# Antibody substitutions at the KhpA interface

The target is the bacterial RNA-binding protein KhpA.

Target sequence: MTQTVQATLEKLVKALVEHPEEVVITPIEGDGTVVFEVQVNPEDSGKIIGKKGRTINALRTIIRSSANTGTKKVIMELVG

Starting antibody Fv, numbered sequentially along each chain: VH: QVQLQQWGAGLLKPSETLSLTCAVYGGSSTKYKISWIRQPPGKGLEWIGEIYRYGFAIYNPSLKSRVTMSVDTSKNQFSLKVSSVTAADTAVYFCARISFFPEPSFVWGKGTTVTVSS VL: QSVLTQPPSASGTPGQRVSISCSGSSSNIGGNDVWWYQQLPGTAPKLLIFYDDVRPSGVPDRFSGSKSGTSASLAISGLRSEDEADYYCAAFDGDVGGWVFGTGTKVTVL

Here is the predicted structure of the unmutated complex.
Amino acid sequence: MTQTVQATLEKLVKALVEHPEEVVITPIEGDGTVVFEVQVNPEDSGKIIGKKGRTINALRTIIRSSANTGTKKVIMELVG
Amino acid sequence: QVQLQQWGAGLLKPSETLSLTCAVYGGSSTKYKISWIRQPPGKGLEWIGEIYRYGFAIYNPSLKSRVTMSVDTSKNQFSLKVSSVTAADTAVYFCARISFFPEPSFVWGKGTTVTVSS
Amino acid sequence: QSVLTQPPSASGTPGQRVSISCSGSSSNIGGNDVWWYQQLPGTAPKLLIFYDDVRPSGVPDRFSGSKSGTSASLAISGLRSEDEADYYCAAFDGDVGGWVFGTGTKVTVL
Repeated sequence: MTQTVQATLEKLVKALVEHPEEVVITPIEGDGTVVFEVQVNPEDSGKIIGKKGRTINALRTIIRSSANTGTKKVIMELVG
Repeated sequence: QVQLQQWGAGLLKPSETLSLTCAVYGGSSTKYKISWIRQPPGKGLEWIGEIYRYGFAIYNPSLKSRVTMSVDTSKNQFSLKVSSVTAADTAVYFCARISFFPEPSFVWGKGTTVTVSS
Repeated sequence: QSVLTQPPSASGTPGQRVSISCSGSSSNIGGNDVWWYQQLPGTAPKLLIFYDDVRPSGVPDRFSGSKSGTSASLAISGLRSEDEADYYCAAFDGDVGGWVFGTGTKVTVL
């Protein structure tokens, strides 16, 4: 389940950036949550965030919805 | 254990530029962001913006035309500038470090009081 | 710009449960996680809850958060005199493009 959500997020992020080869998604598991660390080329951060944060919000909504059938809360955080 | 120190000019005249610094000490991670929040006297909290350590920034749209955030990564110092200040910019200004790596960590500075004279 | 609505005050006696509501919209609470802050007089805010219901290390388990639809709630069980403070909710708002805070609730311990 974590691997499926991770693969989906990776595909979405790679589709949005100019440097897909530099995309790294790392799951960090905690008590009842999984935080996906999203690392991109710094020149691509704006493409992930989008105007008024609308793109990153949409990504978070998609990932949360796709994982809401599980027992863990799934969170995405951009790190660079 | 992460600590924040804040400094900058506390008394300004209208039309001047507010300039504040937030320095990050300790911690091993370079994967964090700094959020700037202000609180007018006797009022609630207002988000000014946030800046990732690698330099990418997001601003409150109502303030964006007057606000600039920056970072000097060699010193781990984060700067906030607010141009063309008025009495409405009188507030306590906080910086807060937000990091999830290697584990969740949320540290606030003690705040800097800024007063814009009439 | 949207603001999250909180009751201006709440009170209880030591040992009681106090709940603070936070009312928003689909562009903020409805689609994004809620964070809760405690602010003791004369101090910086302190994070109590993030991601709707997660406590950071060092926050007592008598603080709890919940969310339903476009509203959130902070509950303080076993109320203590040191809980007397201002409490703020916050969420990212996708229409605004930034974080919005609640109006604040002053909790008084009687």

Nothing here is measured in an experiment; structures and binding effects alike are computational predictions.

## The VH loops and VL CDR3

Trial 1 makes VH F101->S in the starting design, the initial reference, where the phenylalanine rests against target I28, E37 and V79. Is binding better, worse or the same?

Prediction: Far better, and this variant becomes the reference. Serine keeps the I28 contact and hydrogen-bonds to E37 through both backbone and side chain, while VH Y52 gains contact with target L78 and V79. A small polar residue probably suits this acidic strand position better than a bulky ring.

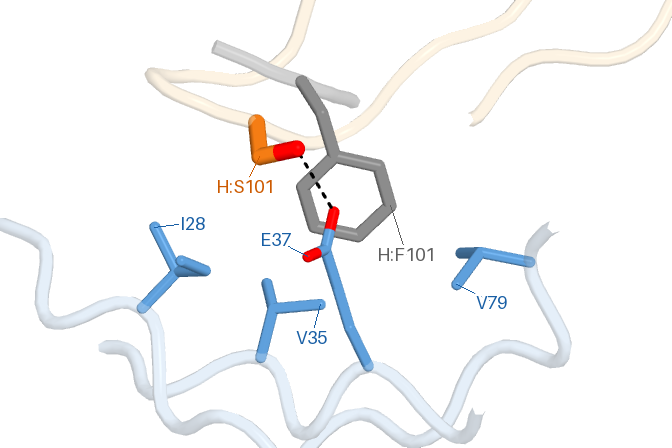
VH F101->S, with the old side chain gray, the new one orange, and target I28, V35, E37 and V79 blue. Only one of the repeated predictions is pictured each time, with dashes for its possible hydrogen bonds; only those that persist from model to model count as bonds in the text.

Trial 2 pairs VH F100->Q with VL G94->I. The phenylalanine lies against target V35 and E77; the glycine grazes target K52 and R54. Would the pair hurt the antibody's grip?

Prediction: Yes, it would weaken binding. Isoleucine adds a backbone hydrogen bond to R54 and touches target N57, but glutamine loses V35. The lost hydrophobic contact may outweigh the gains.

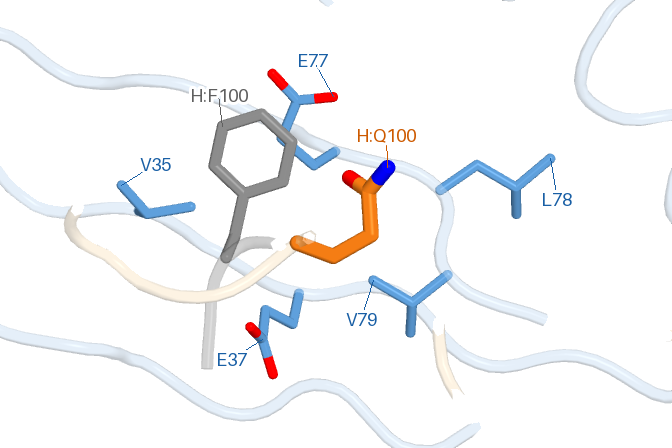
VH F100->Q beside target V35, E37 and E77.

Trial 3 combines VH Y52->S, replacing a ring against target L78, V79 and G80, with VL G94->P near target K52 and R54. Is binding tighter, looser or the same?

Prediction: Much looser. Serine has no stable contact, proline only brushes the target, and VH Y54 loses target S45. Removing the ring plausibly unsettles VH CDR2, although proline may contribute.

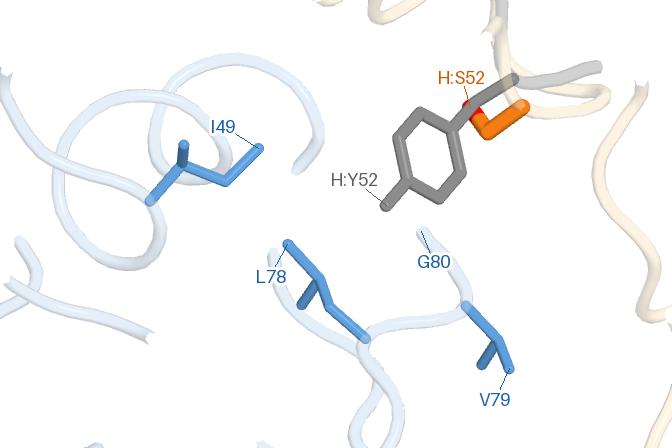
VH Y52->S with target I49, L78, V79 and G80.

Trial 4 makes VH R53->T and VL G94->L. The arginine bonds backbone to backbone with target G80, and the glycine skims target K52 and R54. Claim: variant and reference bind about equally. True or false?

Prediction: False; the variant binds better and becomes the reference. Threonine keeps the backbone bond and adds a side-chain hydrogen bond to G80. Leucine lies against target R54 and N57, its backbone bonding to R54. Either substitution, or both, could explain the gain.

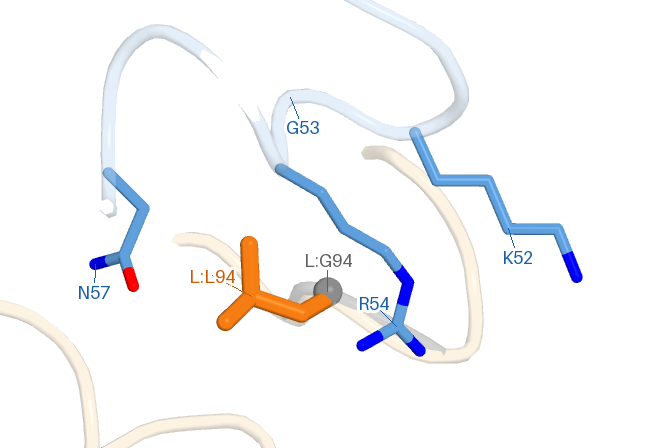
VL G94->L near target K52, G53, R54 and N57.

Trial 5 joins VH T53->N to VH F100->S. The threonine hydrogen-bonds to target G80, and the phenylalanine covers target V35 and E77. What verdict would you give?

Prediction: Strongly unfavourable; binding goes down. The modelled complex has no reliable arrangement, so contacts cannot explain the drop.

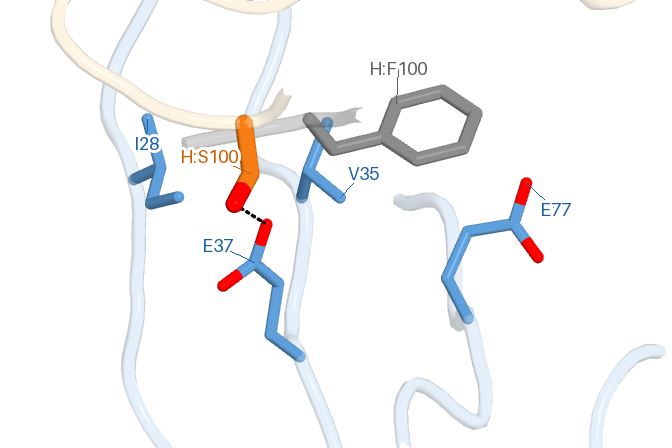
VH F100->S with target I28, V35, E37 and E77.

## VL CDR2 and the CDR3 loops

Trial 6 makes VL V54->L and VL F92->W. The valine touches target T33 and K73, the phenylalanine target K52 and G53. Is the variant likely to gain or lose affinity?

Prediction: Likely to gain, and it becomes the reference. Both residues keep their partners, and tryptophan adds a hydrogen bond to the K52 backbone. Its ring NH, which phenylalanine lacks, may be responsible, though the longer leucine could also fit better.

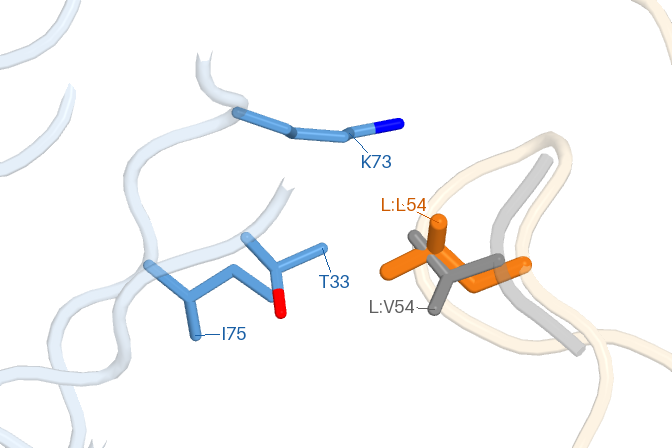
VL V54->L beside target T33, K73 and I75.

Trial 7 makes VH F100->K alone, replacing the ring on target V35 and E77. Is this better, worse or the same as the reference for binding?

Prediction: Far worse. Lysine touches V35 but forms no salt bridge with E77. VH K31 loses its bridge to target E37, and both it and VH Y52 lose target V79, suggesting that the ring supports neighbouring contacts.

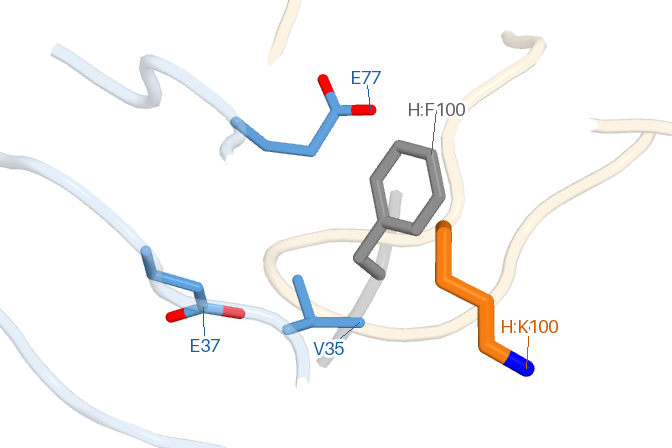
VH F100->K near target V35, E37 and E77.

Trial 8 makes VL D53->Q at an aspartate that forms a salt bridge with target K73. Would this hurt the grip?

Prediction: No, binding should hold steady, and the reference stays. Glutamine only brushes K73. The bridge apparently adds little, perhaps because water competes for both charges.

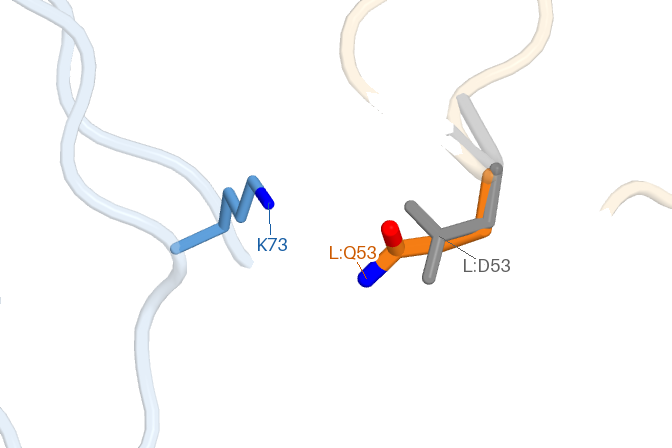
VL D53->Q beside target K73.

Trial 9 combines VL D53->S with VL L94->Y. The aspartate pairs with target K73, while the leucine contacts target R54 and N57. Tighter, looser or the same binding?

Prediction: Much looser. Serine has no lasting contact, tyrosine keeps R54 but loses N57, and VH T53 loses its bonds to target G80. Since the salt bridge is dispensable in trial 8, the bulky tyrosine is the likelier cause, though it is not tested alone.

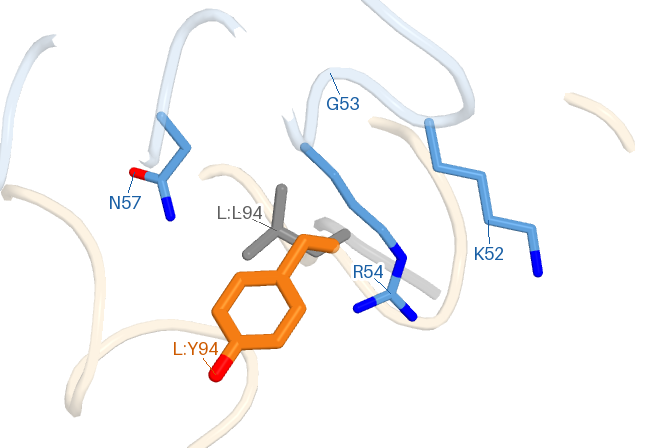
VL L94->Y with target K52, G53, R54 and N57.

Trial 10 makes VH S101->F and VL W92->F. The serine touches target I28 and hydrogen-bonds to E37; the tryptophan bonds to target K52 and covers G53. Claim: variant and reference bind about equally. True or false?

Prediction: False; the variant binds far worse. The phenylalanines still touch I28, E37 and K52, but the hydrogen bonds and the G53 contact disappear. Both sites seem to reward a hydrogen-bond donor, although only VH 101 is tested separately, in trial 1.

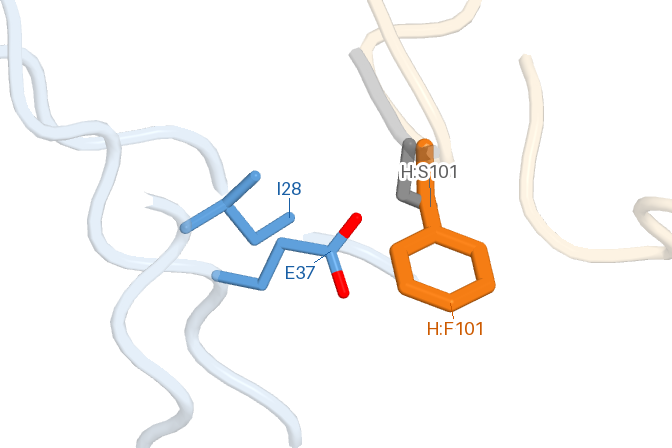
VH S101->F beside target I28 and E37.

Trial 11 pairs VL Y51->Q with VL D95->W. The tyrosine rests on target I75 and hydrogen-bonds to K73 and E77. The aspartate forms a salt bridge with target R54 and a backbone bond to K52. What is your verdict?

Prediction: Very unfavourable; binding falls sharply. Glutamine makes only glancing contacts, tryptophan keeps just the backbone bond, and the antibody shifts, breaking VH contacts too. Losing the tyrosine's hold on the target strand is a plausible cause, as is the added bulk at VL 95.

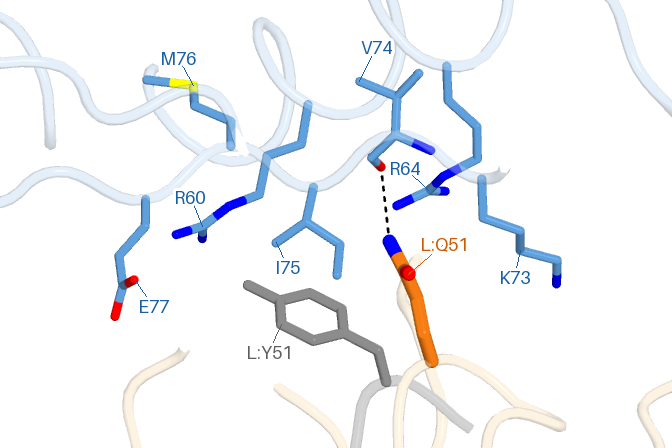
VL Y51->Q among target R64, K73, V74, I75 and E77.

Trial 12 makes VL L94->M and VL D95->E. The leucine lies against target R54 and N57, and the aspartate bonds to target K52 and R54. Is affinity likely to rise or fall?

Prediction: Likely neither, so the reference is kept. Methionine reproduces leucine's contacts, while glutamate retains the backbone bond to K52 without the R54 salt bridge. The preserved packing and backbone bonds appear sufficient.

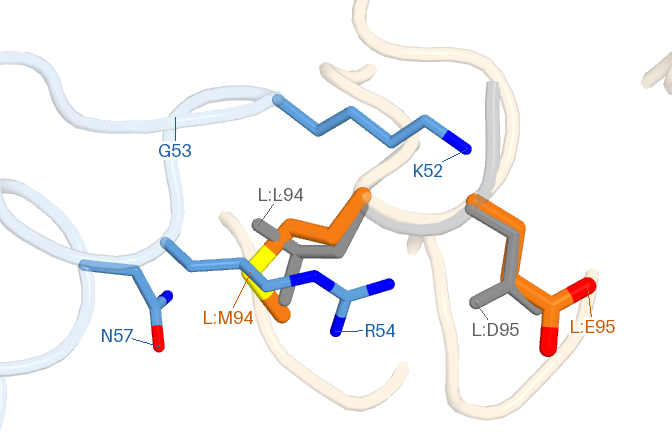
VL L94->M and VL D95->E with target K52, G53, R54 and N57.

Trial 13 makes VH F100->S by itself, at the ring covering target V35 and E77. Is binding better, worse or the same?

Prediction: Worse. Serine hydrogen-bonds to E77 through backbone and side chain but gives up V35, and VH K31 loses its bridge to target E37. The new polar bonds apparently cannot replace the ring's packing.

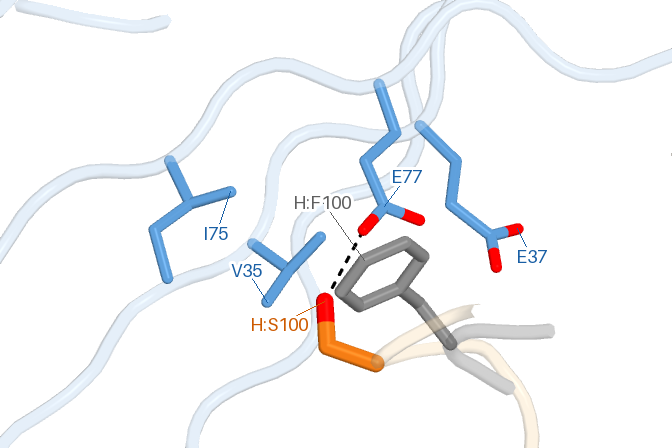
VH F100->S near target V35, E37, I75 and E77.

## The CDR2 loops and their neighbours

Trial 14 combines VH Y52->H with VL D52->Y. The original tyrosine sits against target L78 and V79, and the aspartate scarcely reaches target K73. Would the pair hurt the grip?

Prediction: Yes, binding would weaken. The new VL tyrosine hydrogen-bonds to K73, but histidine only skims L78 and VH T53 loses target G80. As in trial 3, a smaller residue at VH 52 may leave the target's C-terminal end poorly supported.

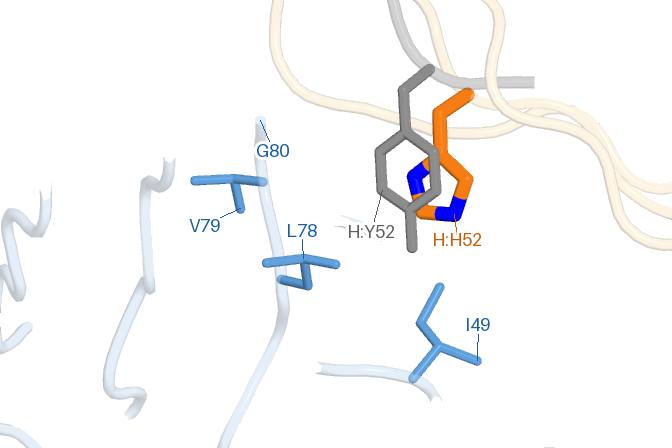
VH Y52->H beside target I49, L78, V79 and G80.

Trial 15 makes VH Y54->V and VL N32->D. The tyrosine touches target P42, S45 and G80, hydrogen-bonding to S45; the asparagine bonds to target N57. Tighter, looser or the same?

Prediction: About the same, and the reference stands. Valine loses S45 but keeps P42 and G80, adding a backbone bond to G80 that may compensate. Aspartate preserves the N57 bond.

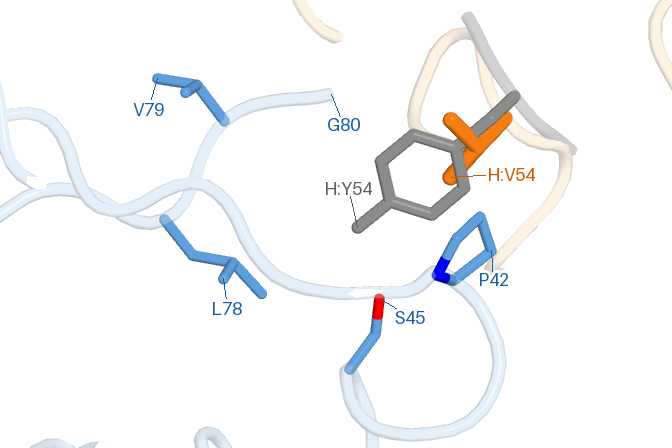
VH Y54->V with target P42, S45 and G80.

Trial 16 makes VL L54->W where leucine meets target T33 and K73. Claim: variant and reference bind about equally. True or false?

Prediction: False; the variant binds far worse. Tryptophan keeps both partners and also reaches target I75, yet VH T53 loses its bonds to target G80. The large ring may nudge the target out of register elsewhere in the interface.

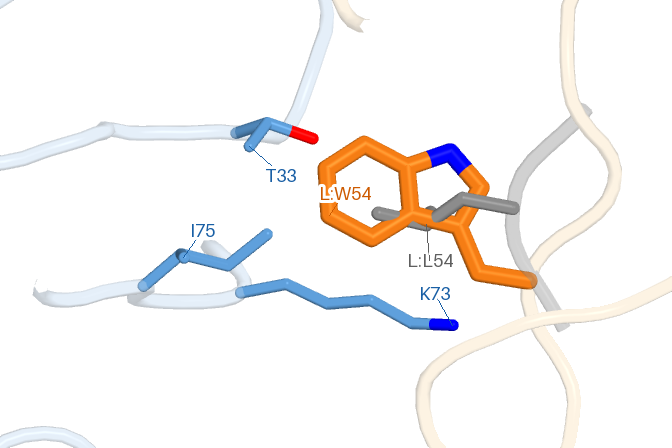
VL L54->W near target T33, K73 and I75.

Trial 17 pairs VH Y54->F, at target P42, S45 and G80, with VH F100->R, at target V35 and E77. What verdict would you give?

Prediction: Strongly unfavourable; binding drops. VH F54 keeps its packing but lacks the hydroxyl that bonds to S45. Arginine keeps both partners and forms a salt bridge with E77, while VH K31 loses its own to target E37. The resemblance to trial 7 points toward the arginine, without isolating it.

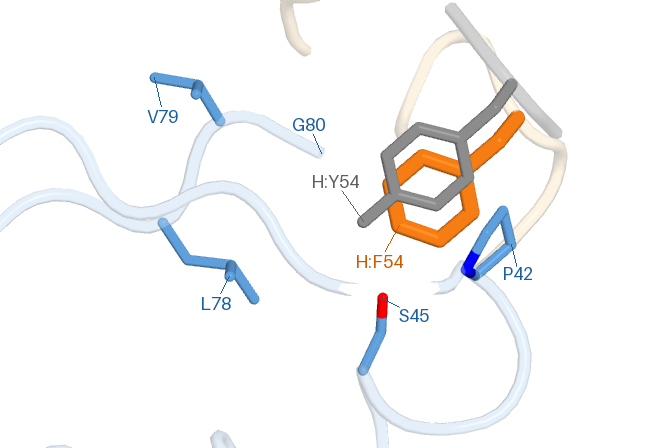
VH Y54->F beside target P42, S45 and G80.

Trial 18 makes VH Y54->Q and VL L54->F. The tyrosine contacts target P42, S45 and G80, the leucine target T33 and K73. Is the variant likely to gain or lose affinity?

Prediction: Likely to lose. Glutamine trades S45 for a backbone bond to G80, and phenylalanine adds contact with target G32. Valine makes the same trade without net cost in trial 15, so an oversized ring at VL 54 is the more likely cause.

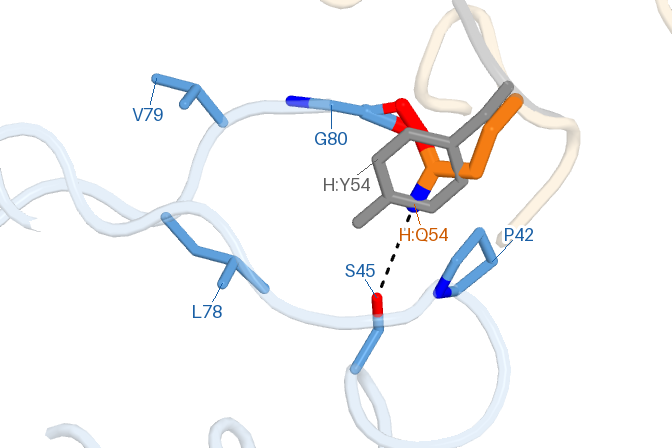
VH Y54->Q with target P42, S45 and G80.

## The whole interface

The best design is the trial 6 variant, predicted to bind far better than the start. It carries VH R53->T, VH F101->S, VL V54->L, VL F92->W and VL G94->L, and its interface is modelled with confidence.

Its sequence: VH: QVQLQQWGAGLLKPSETLSLTCAVYGGSSTKYKISWIRQPPGKGLEWIGEIYTYGFAIYNPSLKSRVTMSVDTSKNQFSLKVSSVTAADTAVYFCARISFSPEPSFVWGKGTTVTVSS VL: QSVLTQPPSASGTPGQRVSISCSGSSSNIGGNDVWWYQQLPGTAPKLLIFYDDLRPSGVPDRFSGSKSGTSASLAISGLRSEDEADYYCAAWDLDVGGWVFGTGTKVTVL

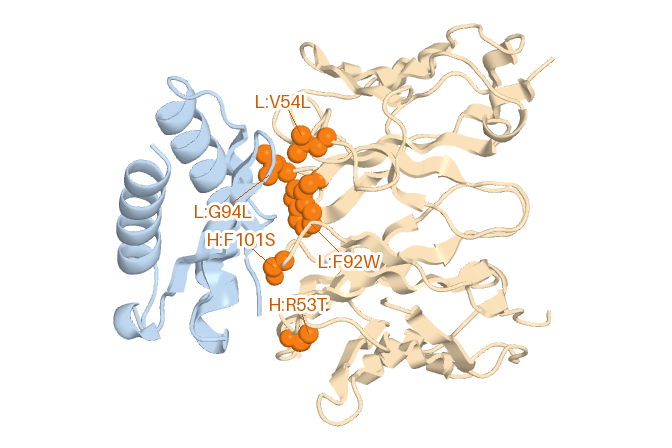
The whole final complex, with the target pale blue, the antibody pale orange and side chains that differ from the start as orange spheres.

Along the target's strands, the predictions favor a small hydrogen-bonding residue at VH 101 facing target E37, beside a phenylalanine at VH 100 covering target V35 and E77. Paired substitutions also support tyrosine at VH 52 against target L78 and V79, tyrosine at VL 51 against target I75, threonine at VH 53 bonding to target G80, and a medium aliphatic side chain at VL 54.

At target K52 to N57, they favor tryptophan at VL 92 and leucine or methionine at VL 94. VH F56 and VH I58 on target I49, and the salt bridges from VH K31 to target E37 and VL D33 to target R64, also belong to the modelled interface, though no trial varies them. VH 54, VL 32, VL 53 and VL 95 each tolerate at least one alternative.

The predictions argue against polar or positively charged residues at VH 100, a smaller residue at VH 52, and aromatic rings at VH 101, VL 54 and probably VL 94. A new local contact is not expected to pay when it costs the existing bonds to target E37 or G80.